# An antibody Fv against an archaeal Zn-ribbon OB-fold protein

The target, a Zn-ribbon domain-containing OB-fold protein from Candidatus Bathyarchaeota archaeon, possibly one domain of it: MEEKPFTTSSYREFLESGKIMANRCRSCGNVHLPPRPICPRCGGRSLEWMEIRGRGTLQAFTVIHVPPTRLKGRQPYATGIVKLEEGPSISGLILDVKRGEDIDIGVEAEAIIVREGDGLKLCFRLV

The starting Fv: VH: EVQLVESGGGLVQPGGSLRLSCAASGFTFSSYIMNWVRQAPGKGLEWVSYIGTPSDYIYYADSVKGRFTISRDNAKNSLYLQMNSLRAEDTAVYYCARLGDPPFDFLGLYHWGQGTLVTVSS VL: DIQLTQSPSSLSASVGDRVTITCQASQDFIMLFNWYQQKPGKAPKLLIYDDFPADTGVPSRFSGSGSGTDFTFTISSLQPEDIATYYCQQFFYDSGITFGGGTKVEIK

Here is the predicted structure of the unmutated complex.
């Protein structure tokens, strides 16, 4: 059994090893990323870790002209909803959106692990 | 679109009971986790309870455990909060609230009712 | 045993000022910090989830940031319509939903 507790600490340990880990609800099958202490769909607490490949398609986006403080120097950026190959849609920051670069619904997105301060964060890049 | 309307608030004496209702419309009620959040006059927000989509997935804040019972009737699109052994500190506006939509799973309370006032006073 | 310490409890600033509100969690690692705006007599409104705007209607002057146990909500240029009380919120494994104490923002 390699079950880590469903905590921020466990998620960061996985990210440090290069793994993107989601929860899957054993009760209703919902997959959610970042991991949650309860299933946001059904409210159940019987969860399992599930590794995510990190590939998906962009479903929606909003361009950010004034970024969060932790991401200054990476303007402009977008927030978006990415539908993962594993089925669920998740929100995330889309990095490296340059002025004049097209952002279209349906383009491929891939998750990247980005260092921010002392920690790691999951973001997306359009492919 | 999504609407949540609370009712059943009023004046009640300490030790009394009161039942709150929340009528939901504009979404498939049976598919969503539902919450009660309260706010004492001039004070901050306090989460009270949630009920999951299987109606036996129920959790309470410690301040109300054993006194409050959350329930839902999916056929009537209604959420309930039975409040027993009421205390002065239960005086608050009680809000019905819905967690975020699974395709856009944001873990925030995206939809709120307008609230119903409960006053526990002698 | 999760606590959110939100500060300040109130502040007064001029139109155009940068406003900063902080929340500190009692645990070292937390996944999500949500921010709500509540205008007098109204229900709260989710404004920021984690560090993203809740929808396209959220003005760009609102932002959230932070890591570990320290999280910050910023209004880059305060406007008259931003008079409200702001709450941080977390979702913890063993505590469920927890709100900060709130910050009342007023215009001088």

The site centers on a loop running from Arg36 through Cys39 and Cys42 to Arg45, with further contacts around Thr8 and Ser91. Antibody residues carry H: (heavy) or L: (light), target residues have no prefix, and each chain is numbered sequentially. All structures and binding effects are computed, and none has been tested experimentally. Each round modifies the reference, the best design so far.

## The light-chain loops and CDR-H3

Round 1. L:Met31 lies against Thr8 and Tyr11, and L:Phe52 against Gly92 and Leu93. What do L:p.Met31Ala and L:p.Phe52Arg do?

Prediction: Affinity falls sharply. L:Arg52 hydrogen-bonds to Ser91, but L:Ala31 only grazes Thr8. The new polar bonds probably cannot repay the lost nonpolar packing.

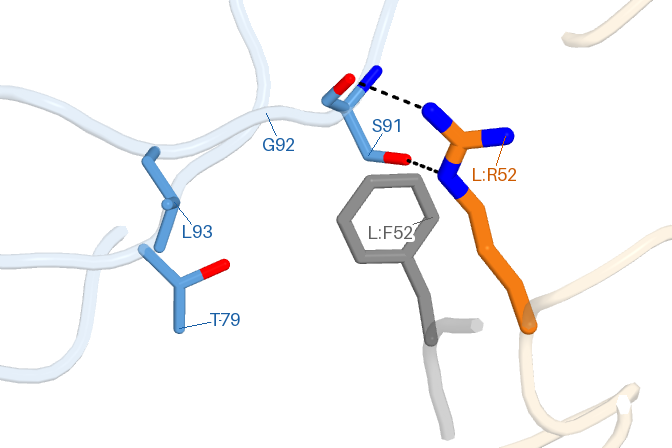
L:p.Phe52Arg near Ser91, Gly92 and Leu93, with the old side chain gray, the new orange and the target blue. In every panel, a dashed line is a polar contact in that particular model; the discussion ignores those that don't recur across predictions.

Round 2. H:Thr53 holds Cys42, L:Met31 meets Thr8 and Tyr11, L:Asp51 brushes Arg70, and L:Phe91 covers Pro37 and Ile38. What follows from H:p.Thr53Glu, L:p.Met31Trp, L:p.Asp51Asn and L:p.Phe91Ile?

Prediction: The variant ranks far lower, with no reliable pose. Three packing residues change together, so the cause cannot be isolated.

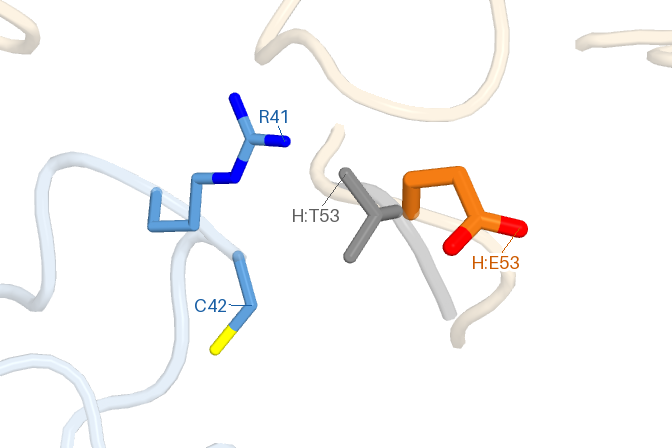
H:p.Thr53Glu near Arg41 and Cys42, overlaid on the reference pose.

Round 3. H:Pro102 has no stable contact, and L:Tyr93 rests on Pro37. How do H:p.Pro102Leu and L:p.Tyr93Asp fare?

Prediction: Affinity holds about level, and the reference stays. H:Leu102 reaches Arg41 and L:Asp93 forms a backbone hydrogen bond with Arg45, perhaps offsetting the missing ring.

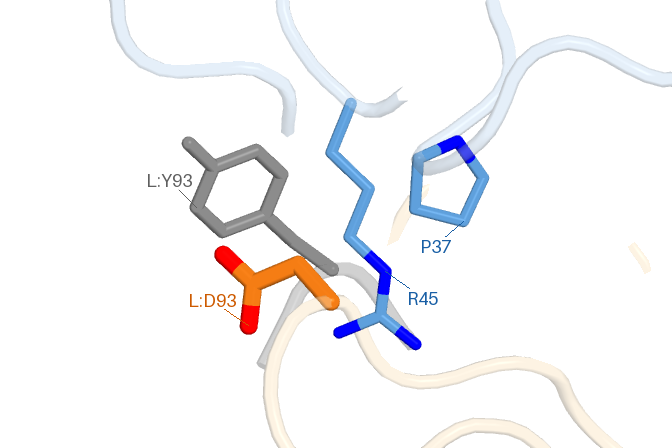
L:p.Tyr93Asp near Pro37 and Arg45, with the old binder overlaid on the new pose.

Round 4. H:Asp105 and H:Leu107 both meet Arg36 and Pro40, L:Phe29 grazes Thr8, and L:Phe52 covers Gly92 and Leu93. What about H:p.Asp105Leu, H:p.Leu107Gln, L:p.Phe29Leu and L:p.Phe52Tyr?

Prediction: Affinity decreases. L:Tyr52 shifts onto Ser91 and Gly92, while both new heavy-chain residues make only glancing contact. A looser hold on Arg36 may outweigh a new salt bridge from L:Asp28 to Arg12.

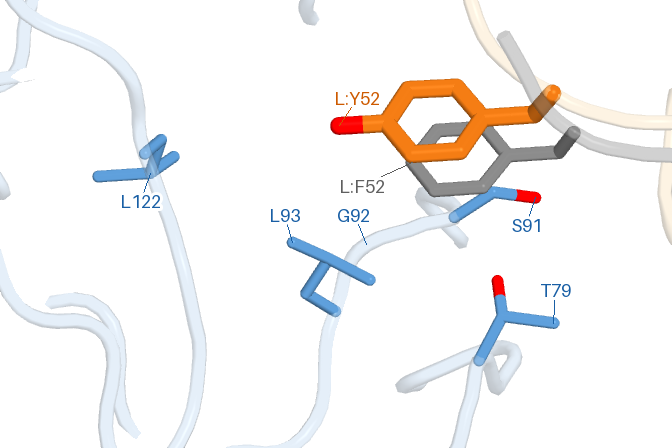
L:p.Phe52Tyr near Ser91, Gly92 and Leu93.

## CDR-H2 and the cysteine loop

Round 5. H:Gly52 just reaches Cys42, and H:Pro102 has no regular partner. What is the effect of H:p.Gly52Leu with H:p.Pro102His?

Prediction: The design ranks much lower and finds no dependable pose. Glycine has no side chain, so leucine may crowd the target loop, though histidine could contribute.

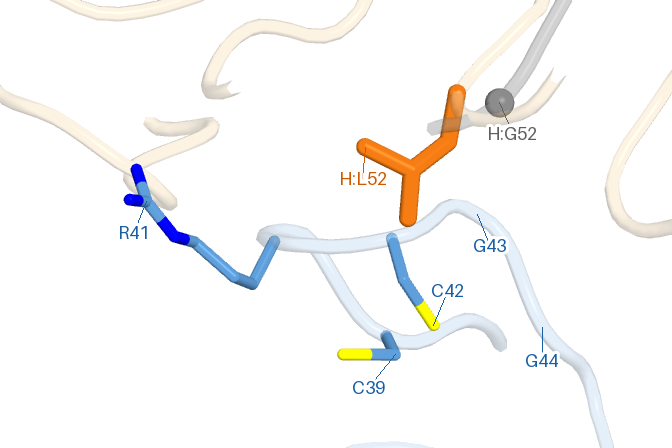
H:p.Gly52Leu near Cys42 and Gly43, overlaid on the reference pose.

Round 6. H:Tyr50 contacts Ile38 and bonds to the Gly43 backbone, H:Pro103 skims Ile81 and Ser89, H:Asp105 meets Arg36 and Pro40, and L:Phe52 covers Gly92 and Leu93. What comes of H:p.Tyr50Asp, H:p.Pro103Ser, H:p.Asp105Glu and L:p.Phe52Trp?

Prediction: Affinity is essentially unchanged, so none is kept. The pose shifts, H:Asp50 pairs with Arg45, and L:Trp52 meets Ser91. The salt bridge may balance lost packing on Arg41, Cys42 and Ile81.

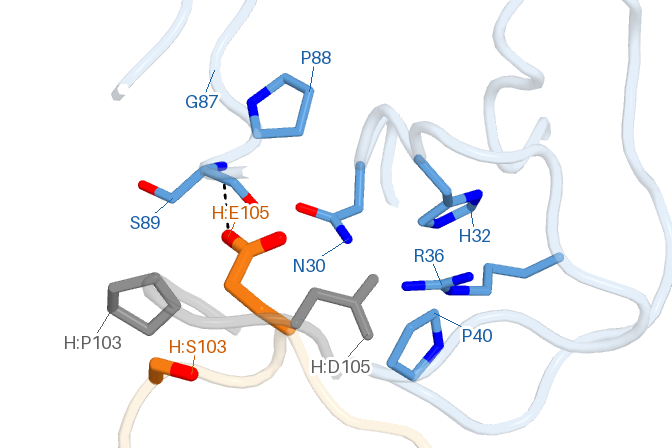
H:p.Asp105Glu and H:p.Pro103Ser near Arg36, Pro40, Pro88 and Ser89.

Round 7. H:Tyr50 holds Ile38 and Gly43, H:Pro54 brushes Cys42, L:Phe29 brushes Thr8, and L:Phe52 covers Gly92 and Leu93. Where do H:p.Tyr50Asn, H:p.Pro54Glu, L:p.Phe29Met and L:p.Phe52Trp lead?

Prediction: Affinity falls steeply, and the pose is uncertain. Asparagine offers neither a ring nor a charge, and losing proline may loosen CDR-H2.

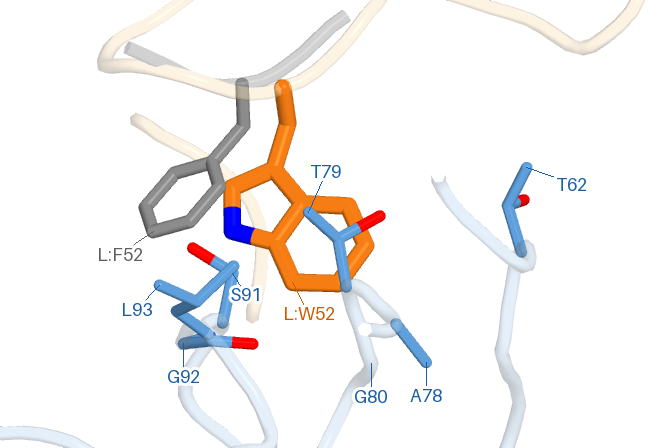
L:p.Phe52Trp near Ser91, Gly92 and Leu93, overlaid on the reference pose.

Round 8. H:Thr53 and, faintly, H:Pro54 touch Cys42; H:Leu107 lies on Arg36 and Pro40; L:Phe29 skims Thr8. How does the Fv respond to H:p.Thr53Met, H:p.Pro54Trp, H:p.Leu107Asp and L:p.Phe29Asn?

Prediction: It ranks far lower, without a settled pose. Bulk beside Cys42 and charge against Pro40 are both plausible causes.

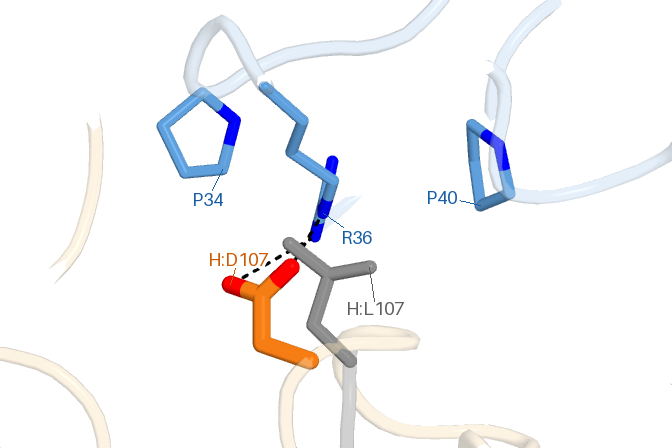
H:p.Leu107Asp near Pro34, Arg36 and Pro40.

Round 9. H:Tyr57 bonds to Ser27 and lies along Cys42, Gly43 and Gly44, while L:Phe92 has no lasting contact. What do H:p.Tyr57His and L:p.Phe92Ser bring?

Prediction: Affinity rises, and this becomes the reference. H:His57 keeps the packing and trades Ser27 for hydrogen bonds to the Cys42 and Gly44 backbone. A compact polar ring seems to suit this glycine-rich turn, although L:Ser92, now grazing Pro37, may also help.

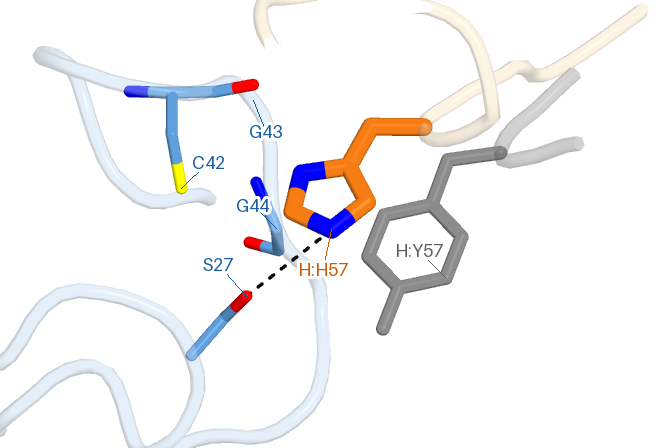
H:p.Tyr57His near Ser27, Cys42, Gly43 and Gly44.

Round 10. H:Thr53 bonds backbone to backbone with Cys42, which H:Pro54 brushes. L:Ile30 has a backbone bond with Thr8, and L:Asp51 now pairs with Lys121. What happens with H:p.Thr53Phe, H:p.Pro54Trp, L:p.Ile30Ala and L:p.Asp51Gln?

Prediction: Affinity decreases greatly, and no convincing pose emerges. As in rounds 2 and 8, a larger residue replaces H:Thr53, suggesting limited room.

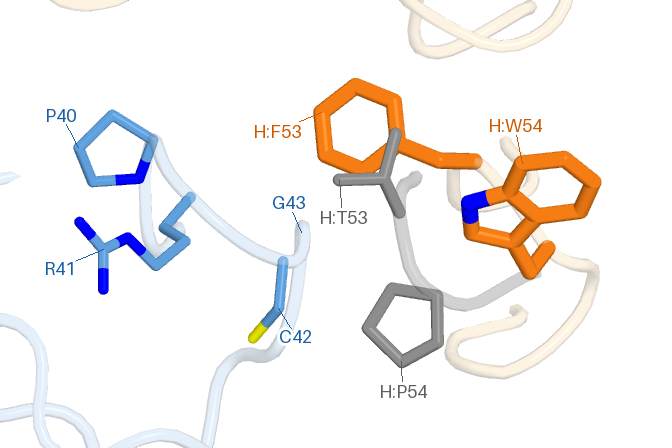
H:p.Thr53Phe and H:p.Pro54Trp near Arg41 and Cys42.

## Around Arg36 and Pro37

Round 11. H:Asp105 now pairs with Arg41, L:Leu32 skims Arg36, and L:Pro53 and L:Ile97 lack stable contacts. What results from H:p.Asp105Gly, L:p.Leu32Val, L:p.Pro53Ser and L:p.Ile97Leu?

Prediction: Affinity increases, and all four enter the reference. H:Gly105 makes a backbone hydrogen bond with Arg36, L:Val32 settles on Pro37, and H:Thr53 bonds to the Arg41 backbone. Smaller side chains may allow a closer fit, worth more than the salt bridge.

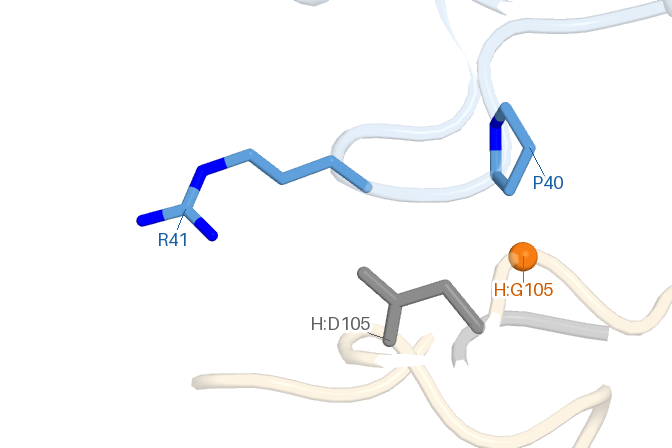
H:p.Asp105Gly near Pro40 and Arg41.

Round 12. L:Asp28 bonds to Ser9, and L:Met31 now nestles among Phe6, Thr7, Pro35, Arg36 and Pro37. How do L:p.Asp28Tyr and L:p.Met31Gln compare?

Prediction: They rank much lower. L:Tyr28 finds no steady partner, and L:Gln31 bonds to the Phe6 backbone but packs against only Thr7 and Pro37. With alanine and tryptophan also in poorly ranked designs, this hollow probably prefers a flexible nonpolar chain.

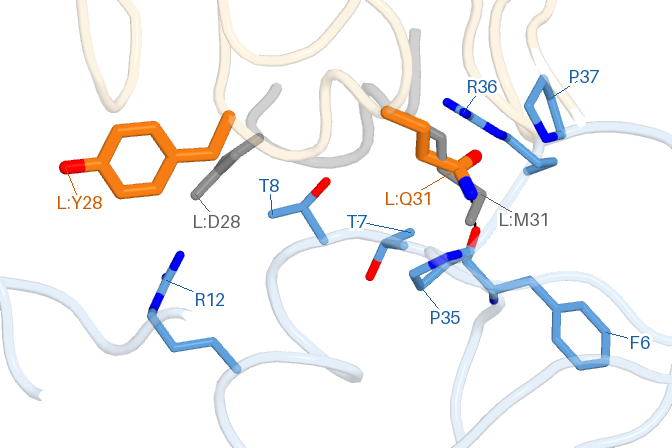
L:p.Met31Gln and L:p.Asp28Tyr near Phe6, Thr7, Thr8 and Pro37.

## Gly43 and the surrounding loops

Round 13. H:Tyr50 lies on Ile38 and bonds to Gly43, and H:Gly52 grazes Cys42. What do H:p.Tyr50Asp and H:p.Gly52Val produce?

Prediction: Affinity falls a long way. H:Asp50 again pairs with Arg45 and H:Val52 meets Gly43, but H:Ile33 loses Pro40, Cys42 and Gly43. Since H:Asp50 was tolerated in round 6, in a shifted pose, valine wedging the loop away is the likelier cause.

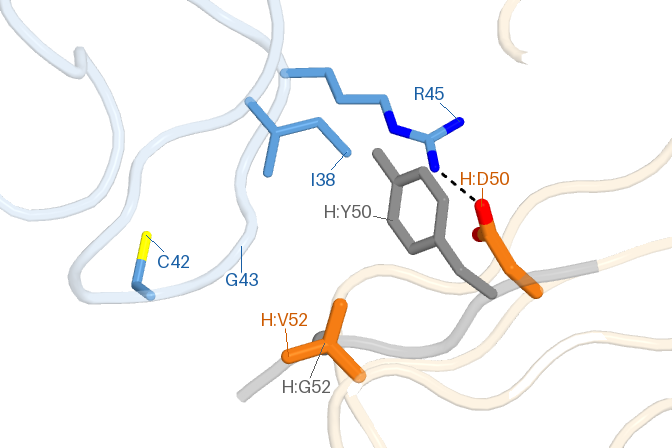
H:p.Tyr50Asp and H:p.Gly52Val near Ile38, Cys42, Gly43 and Arg45.

Round 14. H:Gly52 lightly touches Cys42, as H:Leu99 does Ile38. What about H:p.Gly52Met with H:p.Leu99Asn?

Prediction: The pair ranks far lower, with no trustworthy pose. This fits crowding at H:Gly52, although that position never changes alone.

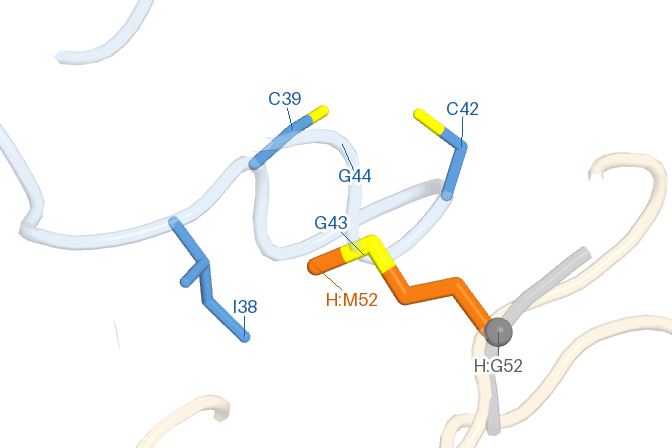
H:p.Gly52Met near Cys42 and Gly43, overlaid on the reference pose.

Round 15. L:Phe29 now rests on Thr7, while H:Asp56, H:Pro103 and L:Asp55 have no steady contacts. How do H:p.Asp56Ser, H:p.Pro103Glu, L:p.Phe29Ile and L:p.Asp55His fare?

Prediction: Affinity rises, and all four are kept. L:Ile29 stays on Thr7 and the others remain unengaged, so the contacts do not explain the gain.

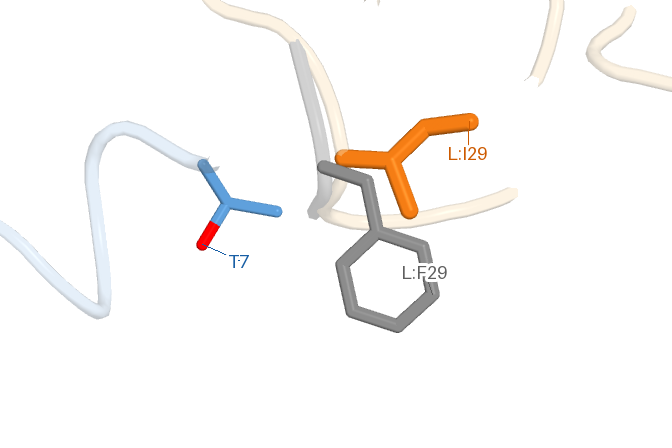
L:p.Phe29Ile beside Thr7.

## What this target wants

The best design combines rounds 9, 11 and 15, and its predicted affinity is far above the start's: VH: EVQLVESGGGLVQPGGSLRLSCAASGFTFSSYIMNWVRQAPGKGLEWVSYIGTPSSHIYYADSVKGRFTISRDNAKNSLYLQMNSLRAEDTAVYYCARLGDPEFGFLGLYHWGQGTLVTVSS VL: DIQLTQSPSSLSASVGDRVTITCQASQDIIMVFNWYQQKPGKAPKLLIYDDFSAHTGVPSRFSGSGSGTDFTFTISSLQPEDIATYYCQQFSYDSGLTFGGGTKVEIK

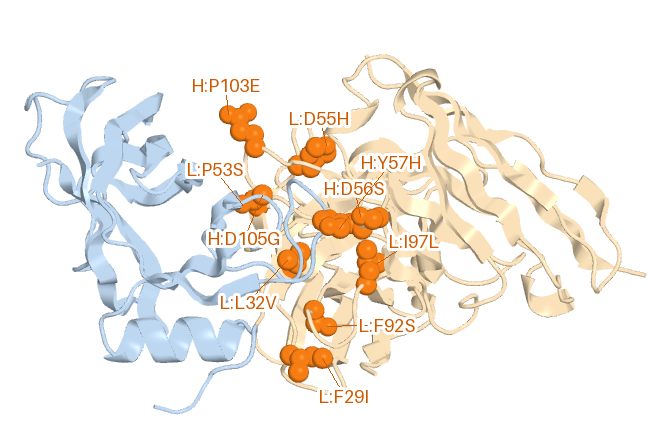
The final complex, target pale blue and binder pale orange, with side chains that differ from the start as orange spheres.

The predictions favor a close fit around Arg36 through Gly44. Nonpolar H:Ile33, H:Leu107, L:Val32 and L:Phe91 together cover Pro37, Ile38 and Pro40, while H:Tyr50, H:Thr53 and H:His57 hydrogen-bond to the loop's backbone. Arg36 takes a backbone bond from H:Gly105 and a salt bridge from L:Asp50. At the edges, flexible L:Met31 fills the hollow by Phe6, polar L:Asp28 bonds to Ser9, and aromatic H:Phe104 and L:Tyr93 reach Ile81 and Arg45, respectively.

Although no change is tested alone, the predictions argue against any side chain at H:Gly52, bulk at H:Thr53 or H:Pro54, polar replacements for H:Leu107, and replacing L:Met31. A new salt bridge does not reliably make up for lost packing.